# Reading a nanobody interface on a barstar-like protein

The starting design is a nanobody that sits across an acidic helix and a neighbouring hydrophobic patch of its target, a barstar (barnase inhibitor) domain-containing protein from Bacillota. All structures and outcomes here are computed predictions, and none comes from an experiment.

Target: MEERQIVLDFTGCKYITEVHWRIRDTFHFPGFYGENLDALWDMGCDYIGSWKPETTTAIIIRGVYQLPKDIREYFLDKIMGVFYDIENFYKDFKIKVRFKIKD

Starting nanobody: QVQLQESGGGLVQAGGSLRLSCAASGNISSLRWLGWYRQAPGKEREFVAGIHRDIINYADSVKGRFTISRDNAKNTVYLQMNSLKPEDTAVYYCAALDPSLRKGYWGQGTQVTVSS

Predicted complex (target, then binder):
């Protein structure tokens, strides 16, 4: 099974809005992206739901542990929570996505 | 809550055609992902065709032979199957995803049997 890789890199981010901008730009969200967890869920599901099933995609996340502490904690708790929820939501429908932090 | 009911399965000779229908009870227009899966005896359920908003995907084994479509006015999803082969024999399942409710739905399945 072929595995596609997409890199989501937060190196150099100092503010939570920059984290959201990196996600927006990497996932090609429209400019009206609301920069909150509900918007992330909604637009993340649209992005991933458009993929061809049976193909496995890894989203490689870098630069997390260089984030300022409060931003890193929010990312690991809340943003990764949304990413894992999306992964689980599509699992039974053969849209295979895996979110991996590789710092 | 959405319920999905497939129809249109049956026995057909190789080279023939069938059209599957999947009627939804409930509001299908809020669903962003609609699709067809199939499961042959002794095999895992596999993807056949899907619609996500305006994006359509097909499994490689059916591309060019099968066409998925939907009619929101009738709350129905279709699978037109042409040039059928014995390897298309399976139970075909309709599926729907509603990200807003974080829910997925499956129909009960309809048997398609293609004789050589």
């Amino acid at each position: 099974m072929e595995e596609r890789q997409i890199v989501l890199d937060f190196t150099g981010c100092k503010y939570i809005t920059e984290v959201h901008w990196r996600i927006r730009d990497t996932f090609h969200f429209p400019g009206f992206y609301g920069e909150n967890l509900d918007a992330l869920w909604d637009m993340g599901c649209d992005y991933i739901g458009s993929w061809k099933p049976e193909t496995t995609t890894a989203i490689i996340i870098r630069g997390v542990y260089q984030l300022p502490k409060d931003i890193r904690e929010y990312f690991l708790d809340k943003i990764m929570g949304v990413f894992y929820d999306i992964e689980n939501f599509y699992k039974d429908f053969k849209i295979k996505v895996r979110f991996k932090i590789k710092d | 809550q959405v319920q999905l009911q497939e129809s249109g399965g049956g026995l057909v000779q190789a080279g023939g055609s069938l059209r599957l229908s999947c009627a939804a009870s409930g509001n299908i227009s809020s669903l962003r992902w609609l699709g067809w899966y199939r499961q042959a005896p002794g095999k895992e359920r596999e993807f056949v065709a899907g619609i996500h908003r305006d994006i359509i995907n097909y499994a490689d084994s059916v591309k060019g032979r099968f066409t998925i479509s939907r009619d929101n006015a009738k709350n129905t999803v279709y699978l037109q199957m042409n040039s059928l082969k014995p390897e298309d024999t399976a139970v075909y399942y309709c599926a729907a995803l509603d990200p807003s409710l974080r829910k997925g739905y499956w129909g009960q399945g309809t048997q398609v049997t293609v004789s050589s």

Numbering runs sequentially along each chain, without an antibody scheme. The binder's R32, H52 and R53 meet target D46, while W33, F47, N57 and D60 line the target's G49–E54 stretch. Binder Y37, A95, L97 and W106 gather around target F93, and P99 and R102 reach target W41. Every change is made in the binder and judged against the working design, the best so far.

## CDR2 and the CDR3 rim

What happens with I55->L/R102->L?

Result: A large predicted loss. R102 lay against target W41 and formed a salt bridge with target D85, whereas I55 only grazed target S50. No reliable pose emerges, but leucine cannot supply that salt bridge, a plausible cost.

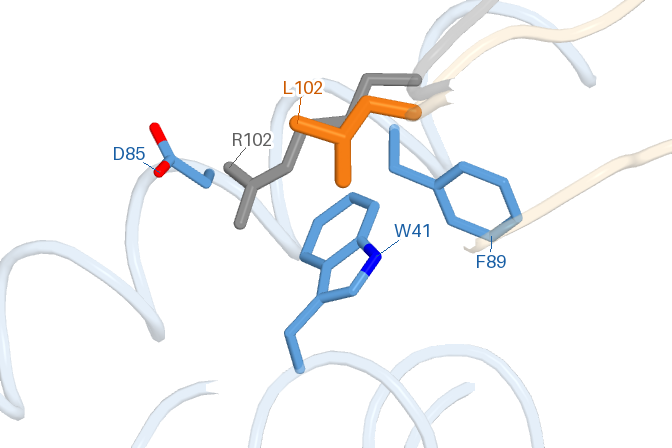
R102->L beside target W41, D85 and F89, with the old side chain gray, the new one orange and target residues blue. Only one of the repeated predictions is pictured each time, with dashes for its possible hydrogen bonds; the description keeps to bonds found in a majority of the models.

How does H52->T/N57->W fare?

Result: It underperforms badly in silico, and its placement is uncertain. H52 hydrogen-bonded to target D46 and packed on G49 and S50, while N57 rested on target K52 and P53. Threonine may be too short, or tryptophan too bulky.

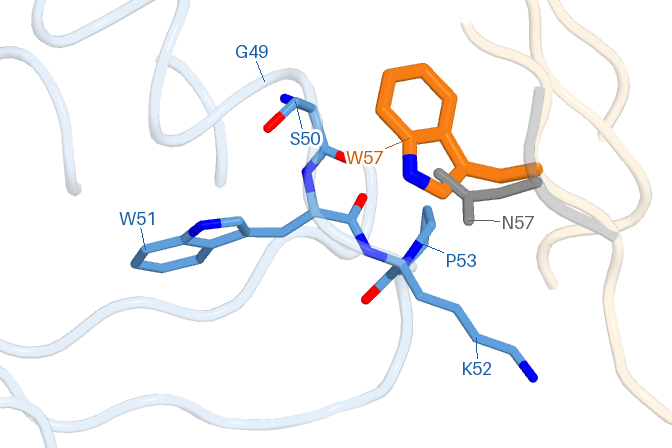
N57->W, laid onto the earlier pose, near target G49–P53.

What about H52->Y/I55->D/Y58->T?

Result: A predicted loss. Tyrosine keeps a hydrogen bond to target D46 and packs on W51, but gives up histidine's backbone bond and snug fit. Positions 55 and 58 lose their faint contacts, and binder D60 loses its salt bridge to target K52.

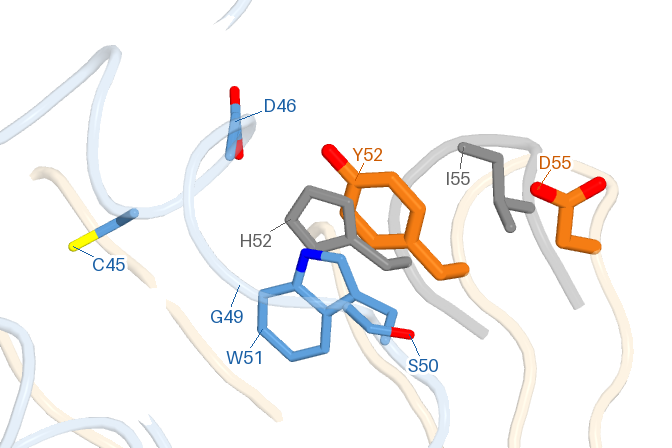
H52->Y/I55->D near target D46, G49, S50 and W51.

## The aromatic patch and acidic helix

Where does I55->N/A95->F/L97->D lead?

Result: To a large predicted loss, with no dependable pose. A95 packed on target F93, and L97 on F89, Y90 and F93. Burying a charge among these rings is probably costly, and phenylalanine may crowd them.

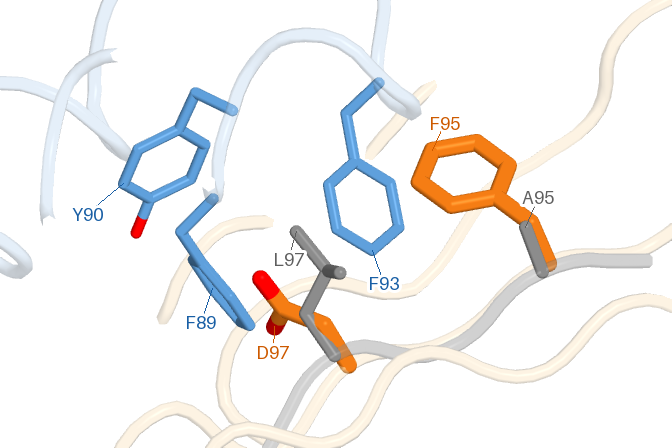
A95->F/L97->D at target F89, Y90 and F93.

What follows from R32->N/L97->T?

Result: It outperforms the start in silico and becomes the working design. N32 gives up arginine's salt bridges to target D42 and D46. The smaller T97 still packs on target F89 and F93, while binder L34 reaches F93 and Y58 makes a backbone hydrogen bond to target K52. Smaller side chains may let the surfaces settle together, though neither change is tested alone.

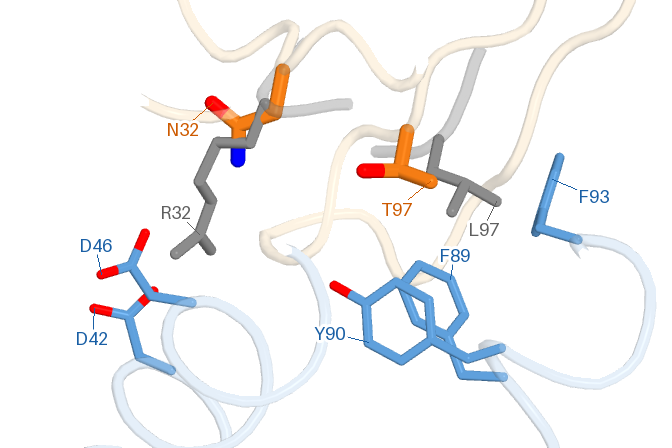
R32->N/L97->T with target D42, D46, F89, Y90 and F93.

How does H52->T/R53->N compare?

Result: It falls far behind in silico and cannot be placed with confidence. Both original residues touched target D46, R53 through a salt bridge. Shorter, neutral replacements probably leave that acid poorly partnered.

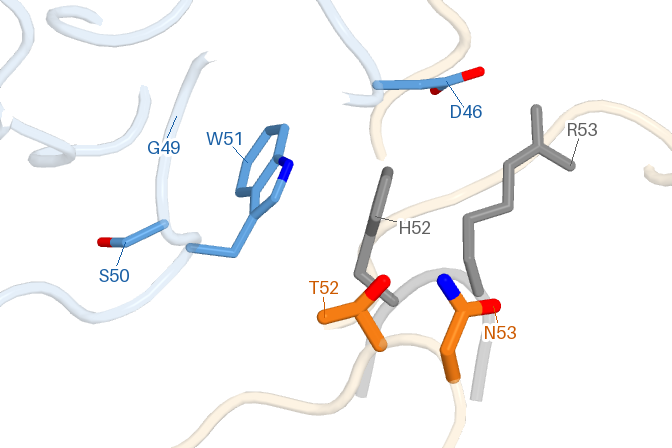
H52->T/R53->N near target D46, G49, S50 and W51.

What comes of I28->L/P99->I/L101->A?

Result: A predicted gain, and all three changes carry forward. Proline packed on target C45; I99 keeps the backbone hydrogen bond to target W41 and spreads across W41, D42, C45 and D46. Binder N32 now bonds to target Y90 and W33 packs on target P53 and I95, although the recent L34 and Y58 contacts lapse. Positions 28 and 101 make no steady contact, so isoleucine's broader packing is the likeliest explanation.

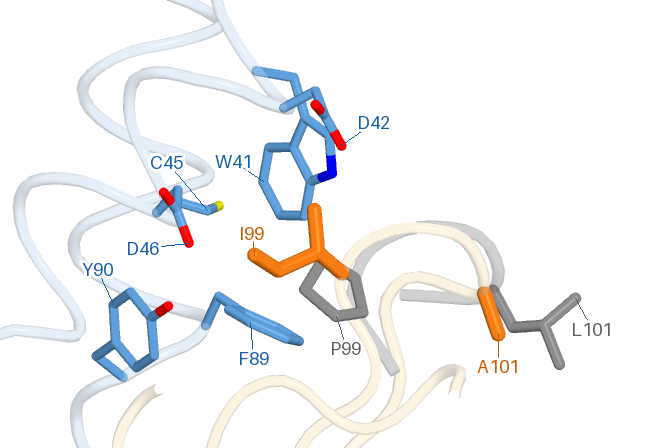
P99->I/L101->A with target W41, D42, C45, D46, F89 and Y90.

## CDR1 and its neighbours

What does S29->R/L31->F/D54->T do?

Result: It outperforms the working design in silico and replaces it. None of these positions steadily touches the target before or after, so contacts do not explain the gain. An effect on loop shape or overall charge is possible.

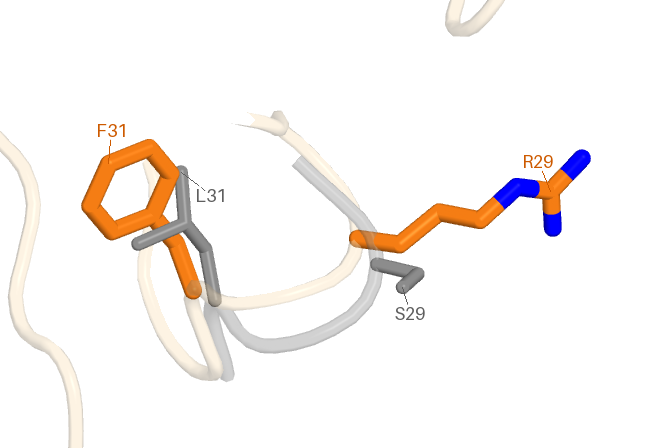
S29->R/L31->F, with no target residue close enough to draw.

How does N32->D/T97->I/G104->Q perform?

Result: A predicted loss. I97 adds packing on target Y90, and Q104 bonds to the backbone of target F89. However, D32 drops the hydrogen bond to Y90 and sits near the like charge of target D46, while binder W33 leaves target P53 and I95. These costs may outweigh the new contacts.

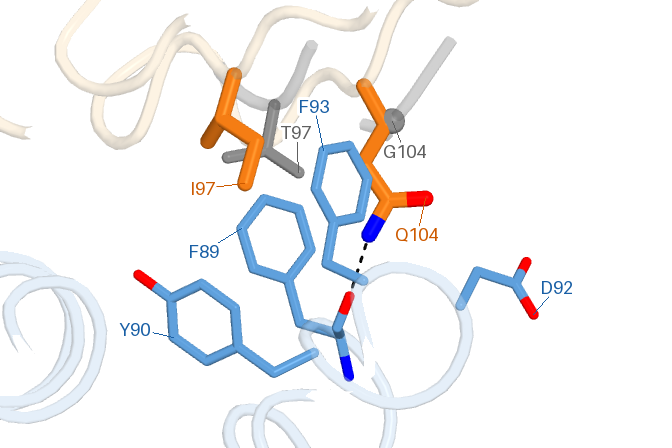
T97->I/G104->Q beside target F89, Y90, D92 and F93.

And N32->D/Y58->M/I99->L?

Result: The predicted loss is large. D32 again lacks the Y90 bond, and M58 loses the backbone bond to target K52 that Y58 has regained in the working design. L99 packs on target C45 and F89 but no longer on W41, D42 or D46, suggesting that the side chain's branching matters here.

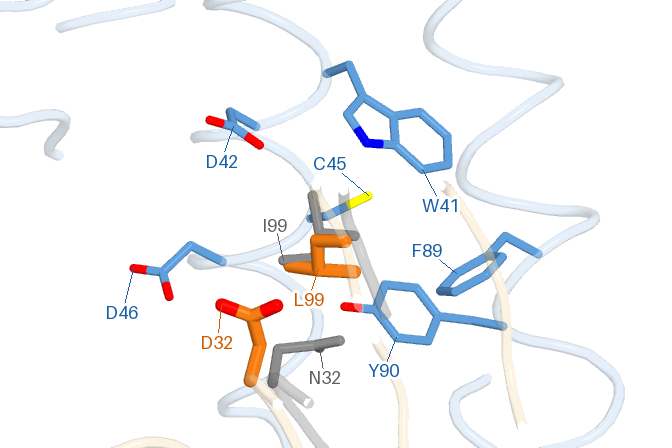
N32->D/I99->L with target W41, D42, C45, D46, F89 and Y90.

What is the effect of N32->Y/I99->L/R102->N?

Result: It underperforms heavily in silico. Y32 trades target Y90 for C45, D46 and W51, while L99 has no steady contact. N102 still touches target W41 but loses arginine's salt bridge, which in the working design is to target D38. CDR3's hold on the helix appears to loosen.

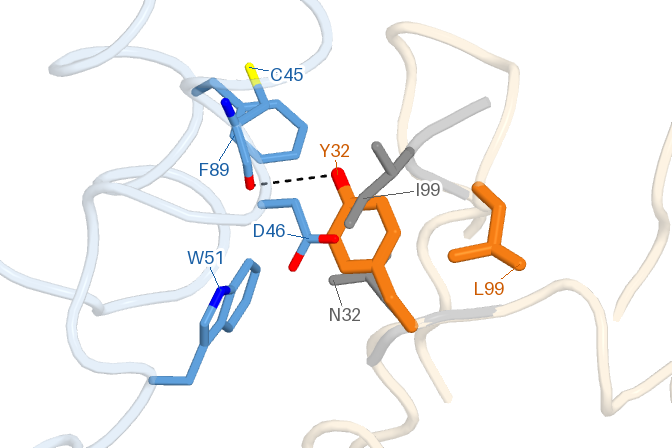
N32->Y/I99->L near target C45, D46, W51 and F89, with the old binder laid onto the new pose.

## The target's G49–P53 stretch

What happens with W33->V/H52->N/K103->L?

Result: A large predicted loss. Valine does not reach target P53 and I95, which tryptophan covered. N52 keeps target G49 and S50 but loses D46 altogether. Position 103 merely brushes target F89 either way, so the other two changes are likelier causes.

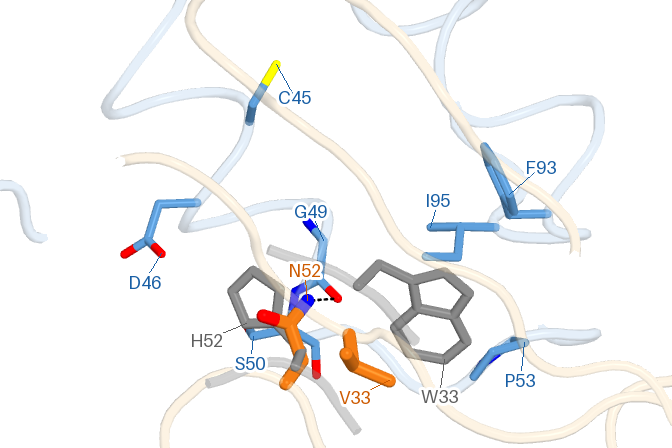
W33->V/H52->N with target D46, G49, S50, P53 and I95.

How about W33->R/H52->Y/N57->K?

Result: It trails far behind in silico, with no trustworthy pose. Arginine replaces a ring that packed on nonpolar target P53 and I95, tyrosine displaces histidine's fit at target D46, and lysine goes where N57 touched the positive target K52. Each could contribute.

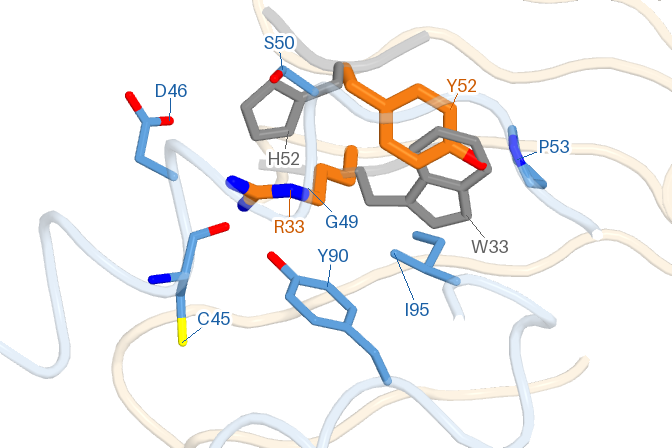
W33->R/H52->Y, laid onto the earlier pose, near target D46, G49, P53 and I95.

## The edges of the site

Where does N32->D/Y58->G/G104->S land?

Result: It underperforms in silico. S104 packs on target F93, but the hydrogen bonds from position 32 to target Y90 and from 58 to target K52 disappear. Every design carrying D32 loses, consistent with an acid being unwelcome near an acidic helix, though it never appears alone.

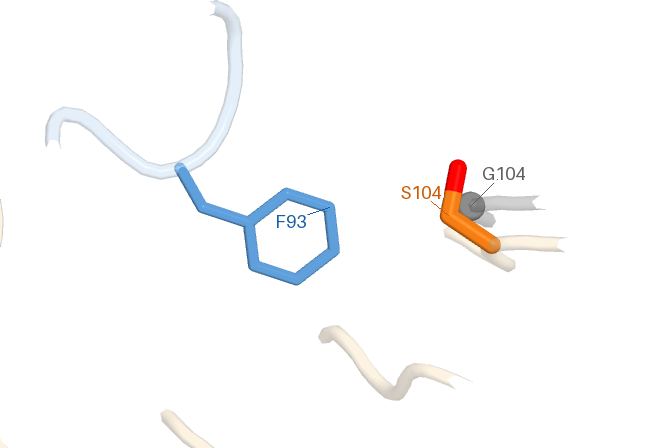
G104->S beside target F93.

What does I55->L/D98->S bring?

Result: The prediction is essentially unchanged, and the working design stays. L55 packs a little more on target S50, and position 98 still only skims target F89. This tolerance of L55 suggests that R102->L drove the first design's loss, although the background now differs.

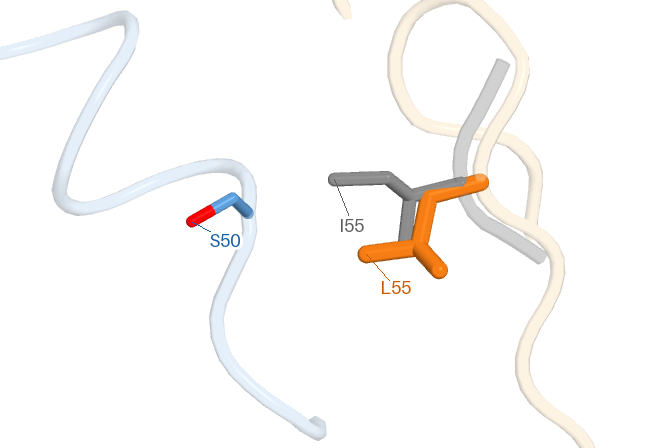
I55->L beside target S50.

How does D98->I/R102->W/G104->V fare?

Result: A large predicted loss, and the pose is unresolved. Tryptophan cannot form R102's salt bridge to target D38. Valine may also strain the loop where glycine barely met target F89 and F93.

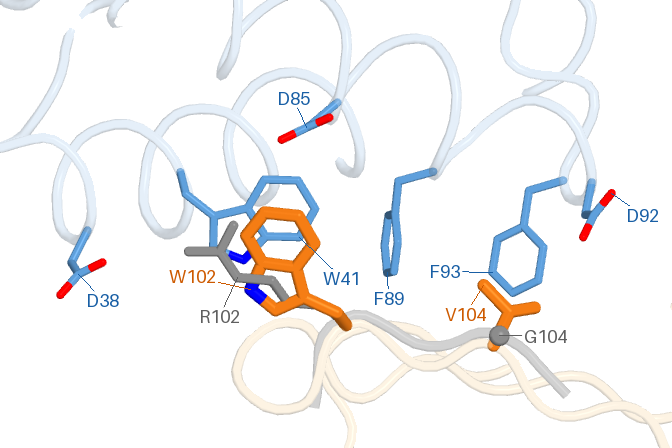
R102->W/G104->V near target D38, W41, D85, F89 and F93.

## What this target wants

The best design carries I28->L/S29->R/L31->F/R32->N/D54->T/L97->T/P99->I/L101->A. It far outperforms the start in silico, with a confidently predicted interface.

Final nanobody: QVQLQESGGGLVQAGGSLRLSCAASGNLRSFNWLGWYRQAPGKEREFVAGIHRTIINYADSVKGRFTISRDNAKNTVYLQMNSLKPEDTAVYYCAATDISARKGYWGQGTQVTVSS

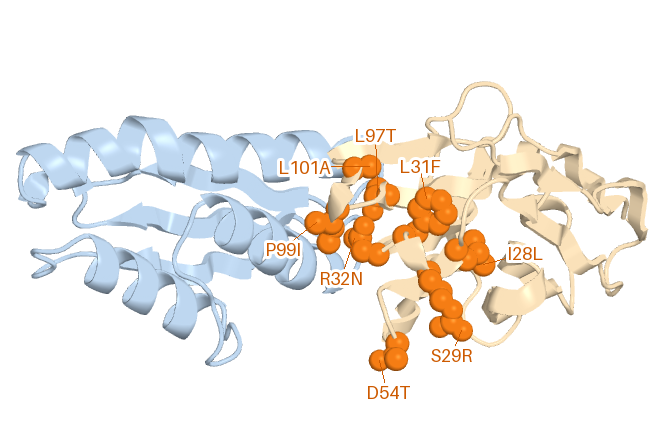
The final complex, with the target pale blue, the binder pale orange and side chains that differ from the start as orange spheres.

Because changes came in groups, preferences at single positions are inferred. Along the acidic helix, the predictions favor binder H52 and R53 against target D46, a branched I99 lying across target W41–D46, and R102 packing on W41 while pairing with a nearby acid. Neutral N32 supplies a hydrogen bond to target Y90.

Around target F89 and F93, they favor compact binder residues, A95 and T97, flanked by Y37 and W106, with glycine kept at 104. On the target's K52–E54 loop, they favor retaining binder W33, F47, N57, Y58 and D60.

The predictions argue against acids at binder positions 32 and 97, leucine at 99, and replacing W33, H52 or R102. Added contacts at the rim bring no predicted gain when these central ones are given up.